# Nanobody variants against 7,8-dihydroneopterin aldolase

The target is bacterial 7,8-dihydroneopterin aldolase.

Target sequence: MDKIIIKNMRLYGYHGVLEEEKRIGQKFFVDLEIYLDLEKASMSDNLNDTVNYAKIYEKVEFINRNQKYDLIEKFAGDIAKEILKYDKVKNVRVTVKKPEVPIPGQLDYVAVEIYR

Starting nanobody, numbered sequentially: QVQLQESGGGLVQPGGSLRLSCAASGFTFSSYAMSWVRQAPGKGLEVVSDISGDGDLTYYADSVRGRFTISRDNAKNTLYLQMNSLKPEDTAVYYCAKIPRLGGPLGFDYRGPGTQVTVSS

All structures and effects on binding described here come from computational prediction, not from measurement.

## CDR2 and its neighbours in CDR1 and CDR3

Round 1 makes the CDR2 swap D56S, which is predicted to be deleterious. In the starting design, binder D56 forms a salt bridge with target K59, although it also lies near the like charge of target E82. The serine variant cannot be placed reliably on the target, so the cost of removing the charge is only an inference. The starting design remains the parent, the best variant so far, on which the next swap is made.

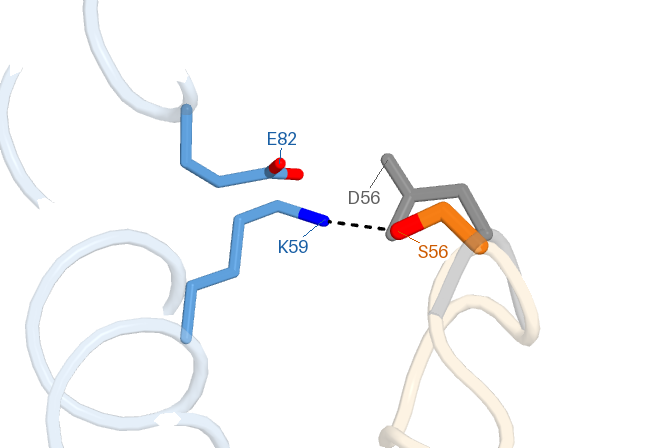
D56S beside target K59 and E82, with the old side chain in gray, the new one in orange and target residues in blue. These views use one predicted model apiece and draw its polar contacts as dashes; only those that persist from model to model count as bonds in the text.

Round 2 tries S52N + L102G, and predicted affinity increases. In CDR2, asparagine rests against target F62 as serine did. In CDR3, L102 has no lasting contact, whereas G102 uses its backbone to hydrogen bond with target E61 and the backbone of target Y12. Glycine may let the loop approach more closely, although this round cannot separate the swaps. Elsewhere, binder D54 trades its salt bridge to target K59 for contact with K55. Both swaps enter the parent.

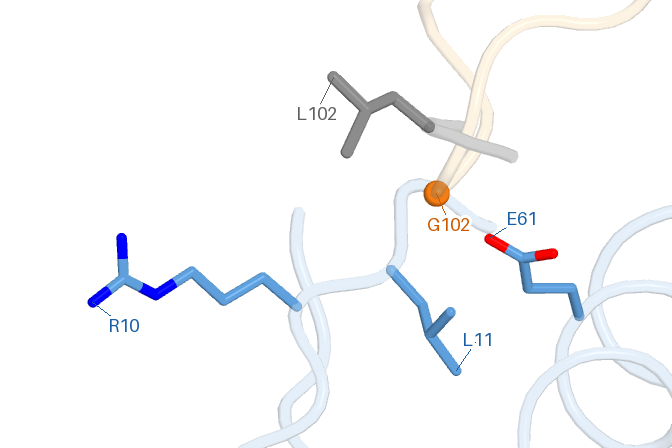
L102G with target R10, L11 and E61.

In round 3, D50R in CDR2 is predicted to be neutral. Reversing the charge removes the salt bridge to target R65, but arginine still lies against target F62 and hydrogen bonds to N66. The backbone of binder P100 picks up a hydrogen bond to target R65, which may offset the loss. The parent keeps D50.

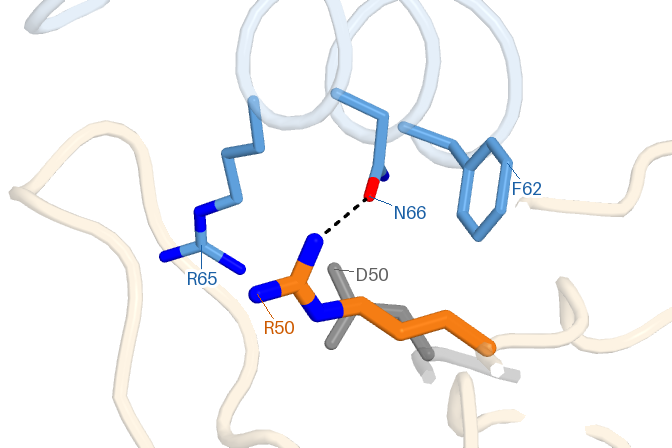
D50R among target F62, R65 and N66.

Round 4 tests D56E, and predicted affinity is about unchanged. The salt bridge to target K59 gives way to a glancing contact with target K55. Taken with the serine result, this suggests that a negative charge at binder position 56 matters more than a particular pairing. D56 stays.

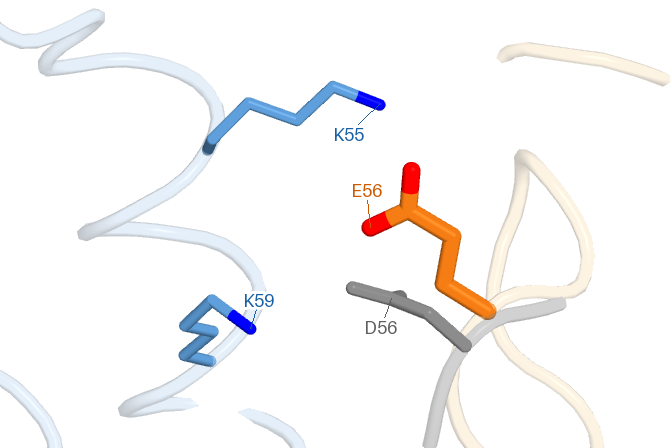
D56E near target K55 and K59.

With S35Q in CDR1, the round 5 variant is predicted to bind better. Serine and glutamine both only graze target R65, while binder D50 and N52 lose their packing against target F62, and binder D54 loses its packing against target K55. These contacts do not explain the gain. Q35 is carried forward.

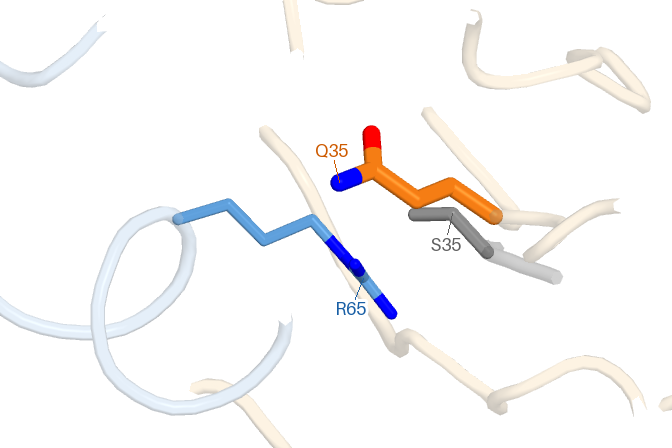
S35Q next to target R65.

## Around target F62 and the CDR3 loop

Round 6 combines L57N + G102L and is predicted to be strongly deleterious. In the parent, binder L57 lies against target K59 and F62, and the G102 backbone bonds to target Y12 and E61. The variant has no trustworthy modelled placement. A polar asparagine may suit the nonpolar patch poorly, and leucine may obstruct the approach of CDR3, but their shares of the loss are unknown. Neither is kept.

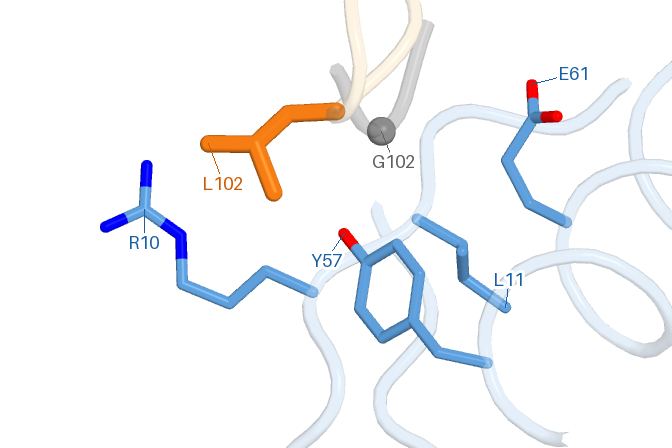
G102L with target R10, L11, Y57 and E61.

For L57M + R101N in round 7, predicted affinity decreases. Methionine preserves the packing of leucine against target K59 and F62. In CDR3, R101 leans on target Y57 and forms a salt bridge with target E61, whereas the shorter, uncharged asparagine scarcely reaches either. The contacts make R101N the likelier cause, though it is not tested alone. The parent is unchanged.

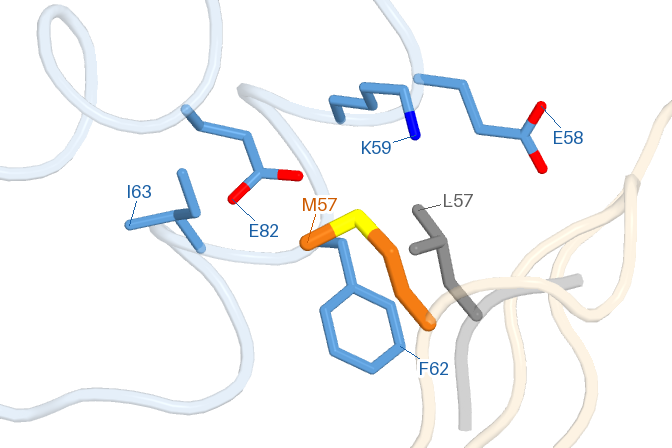
L57M amid target E58, K59, F62, I63 and E82.

Round 8 introduces D50S + G102A, and the variant is predicted to bind worse. Binder S50 contacts target F62 and hydrogen bonds to N66, but lacks the aspartate's salt bridge to R65. Binder A102 loses the backbone bonds to target Y12 and E61. The nanobody also shifts, taking its R101 off target Y57 and E61 and its P105 off target Y12. Since D50R gives up the same salt bridge at no evident cost, suspicion falls on the alanine, without proof. Both swaps are dropped.

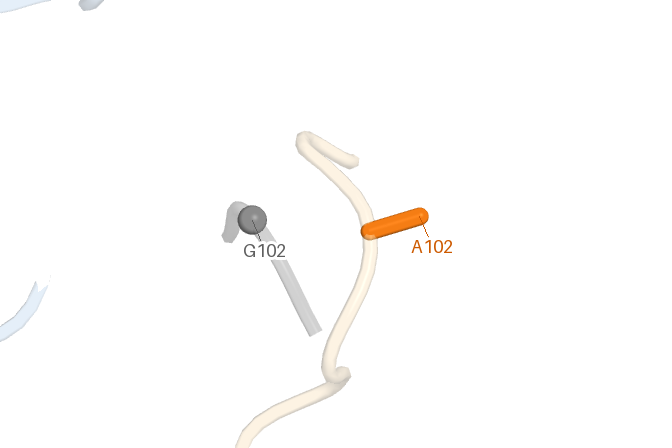
G102A, with the old binder superimposed on the new pose.

## Along the target helix from A54 to N66

Round 9 returns to serine with N52S, a swap predicted to be neutral. Either side chain makes only faint contact with target E58 and R65. With serine, the backbone of binder G53 gains a hydrogen bond to target E58 and binder I99 settles against target R65. This tolerance suggests that L102G supplies the benefit in round 2. The parent retains N52.

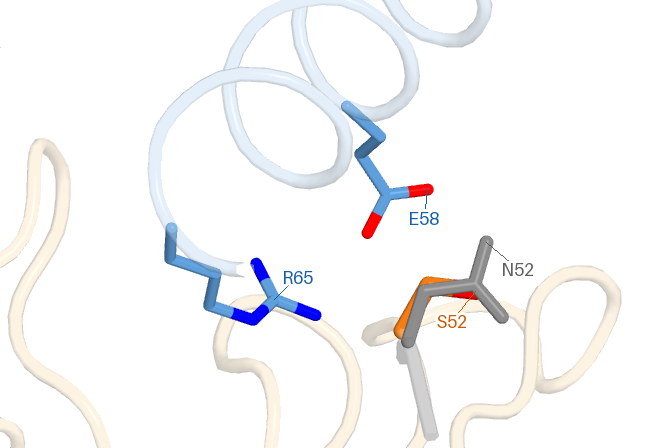
Binder swap N52S near target E58 and R65.

In round 10, Q35E makes predicted affinity decrease sharply. Glutamate is nearly the same shape as glutamine and might be expected to attract target R65, yet even the light contact with that residue disappears. Farther away, binder R101 loses its hold on target Y57 and E61. Position 35 usually sits close to position 50 in a nanobody, so an extra negative charge near binder D50 may disturb the arrangement of the loops. Q35 stays.

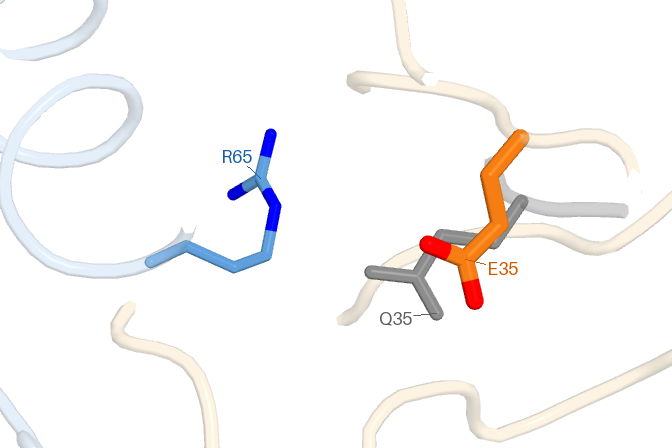
Q35E beside target R65.

Round 11 pairs Y59P + G107T, with a deleterious predicted effect. Binder Y59 in CDR2 spans target F62 and N66, while proline reaches only F62. Position 107 in CDR3 has no persistent target contact before or after. The binder moves, and its R101 no longer lies against target Y57. Adding a proline and removing a glycine both restrict the backbone, so either could be responsible. Neither enters the parent.

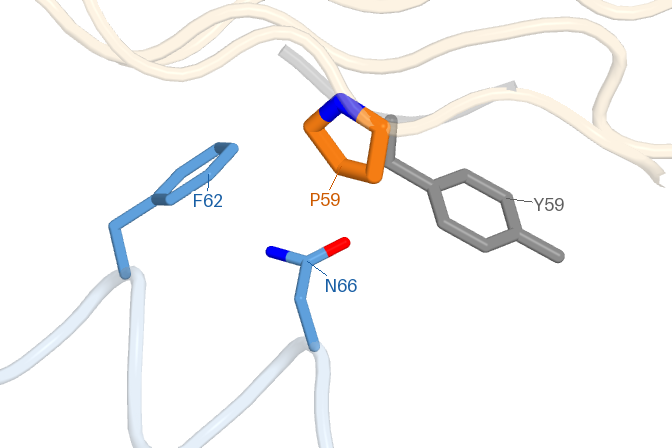
Y59P with target F62 and N66, the old binder overlaid on the new pose.

D54E, the CDR2 swap of round 12, leaves predicted binding much the same. Both acids form a salt bridge with target K55 and sit near the negative charge of target E58. Lengthening the side chain appears to preserve this mix of attraction and repulsion, and the parent keeps D54.

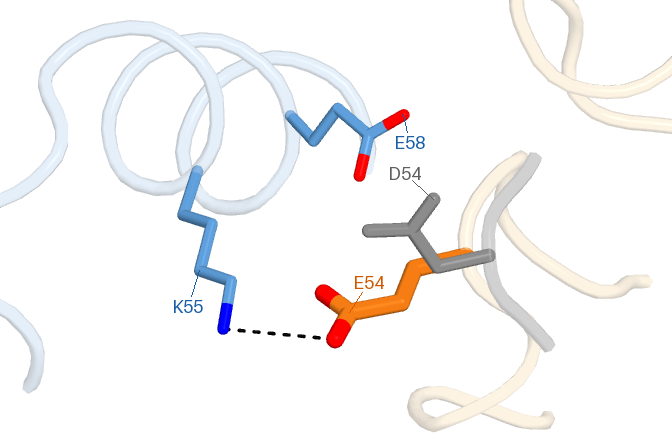
D54E alongside target K55 and E58.

At the same position, round 13 tries D54F, which is predicted to be beneficial. The salt bridge to target K55 is lost, but so is the like-charge encounter with E58. The ring packs against target A54, K55 and E58, and the backbones of binder G53 and F54 gain hydrogen bonds to target E58. Lysine and glutamate have nonpolar stems beneath their charged tips, and covering these while relieving repulsion plausibly outweighs the lost ion pair. F54 joins the parent.

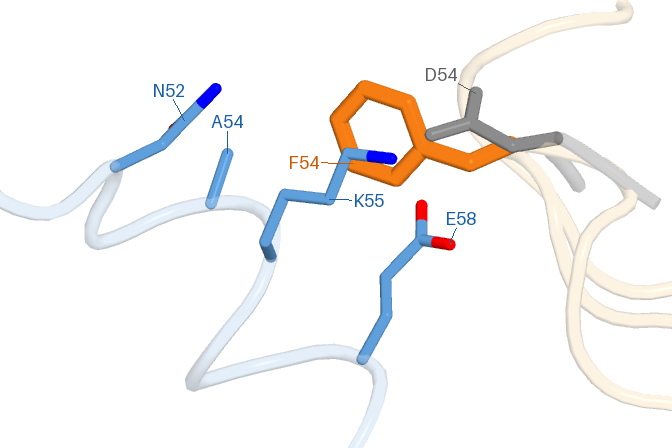
D54F with target residues N52, A54, K55 and E58.

## CDR3 and the target segment from R10 to Y14

Round 14 brings in P100R, and the predicted effect is neutral. Proline and arginine alike only skim target E61, so the new positive charge finds no salt bridge. Binder R101 loses the one it has with target E58 in this parent, while binder D50 gains contact with target N66. An opposite charge nearby is apparently not enough to make a swap useful. P100 is retained.

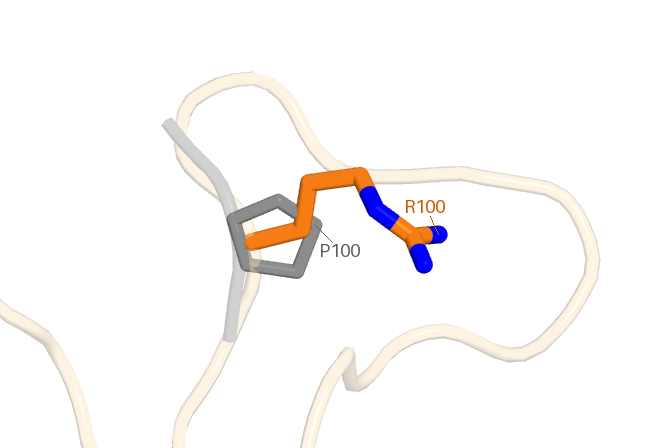
P100R in the binder's CDR3.

With G102Y in round 15, the nanobody is predicted to bind worse. The backbone hydrogen bonds to target Y12 and E61 vanish, and tyrosine offers only a light touch on target R10. Binder R101 exchanges its packing on target Y57 for a backbone hydrogen bond and loses its salt bridge to target E58. This single swap supports what the leucine and alanine variants suggest: a side chain here keeps the loop's backbone from its partners. The parent keeps glycine.

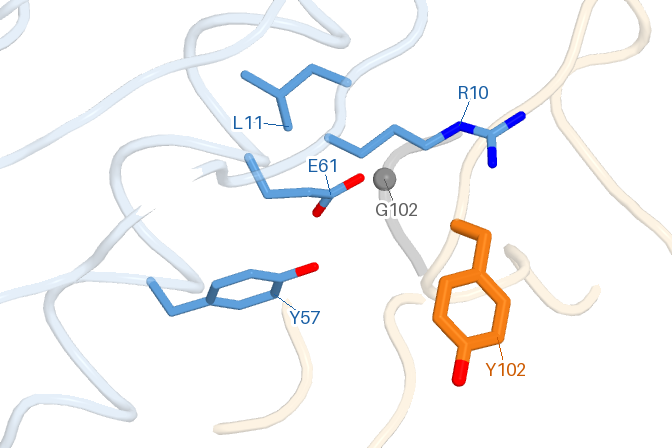
G102Y near target R10, L11, Y57 and E61.

Round 16 tests P105R, with little change in predicted affinity. Binder P105 sits against target Y12 and makes a backbone hydrogen bond to Y14, whereas arginine only brushes target Y14, R65 and N66. Binder D50 gains packing against target N66, but the contacts do not clearly explain why the loss is tolerated. P105 stays.

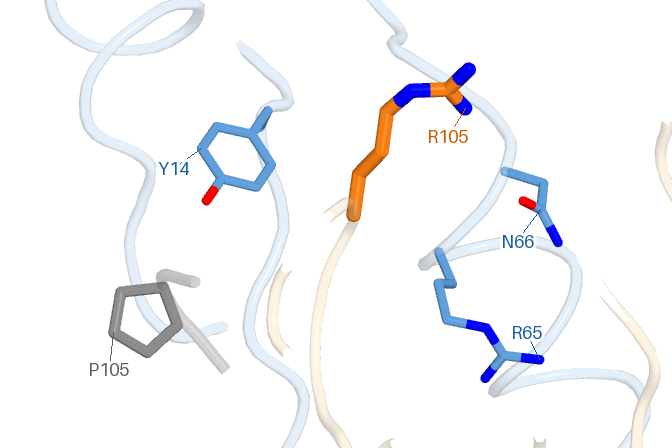
P105R with target Y14, R65 and N66, the old binder superimposed on the new pose.

## The interface as a whole

The highest-ranked variant is that of round 13, which carries S35Q + S52N + D54F + L102G. It is predicted to bind far better than the starting design, and its interface is modelled with confidence.

Final sequence: QVQLQESGGGLVQPGGSLRLSCAASGFTFSSYAMQWVRQAPGKGLEVVSDINGFGDLTYYADSVRGRFTISRDNAKNTLYLQMNSLKPEDTAVYYCAKIPRGGGPLGFDYRGPGTQVTVSS

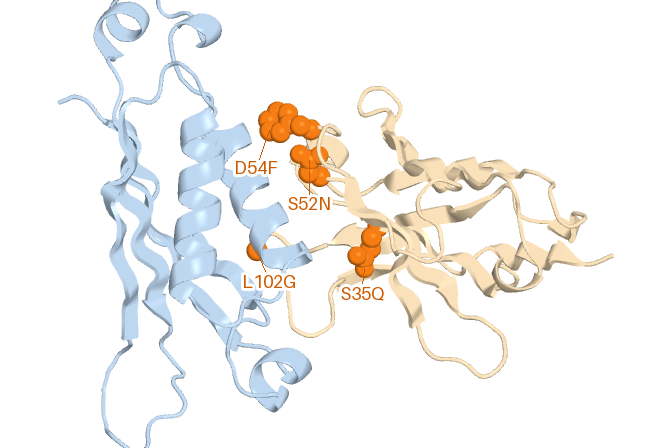
The final complex, with the target in pale blue, the binder in pale orange and side chains that differ from the start as orange spheres.

The predictions favor a binder whose CDR2 covers the target helix with large, mostly nonpolar side chains. Binder F54 lies over target A54, K55 and E58, and is preferred to either acid. Binder L57 and Y59 rest on target F62, although their replacements are tested only alongside other swaps. An acidic residue is favored at binder position 56, which pairs with target K55 in the final model.

In CDR3, the clearest predicted preference is glycine at 102, with its backbone bonded to target Y12 and E61. Beside it, a long, positive arginine at 101 appears well suited to target Y57 and the nearby glutamates. In CDR1, glutamine at 35 is favored over serine despite making little direct contact. Binder positions 50, 52, 100 and 105 each tolerate the swap tested alone there.

The predictions argue against glutamate at binder position 35, serine at 56 and a side chain at 102. With less certainty, because the evidence comes from paired swaps, they also discourage asparagine at binder position 57 or 101, and the combination of proline at 59 with threonine at 107.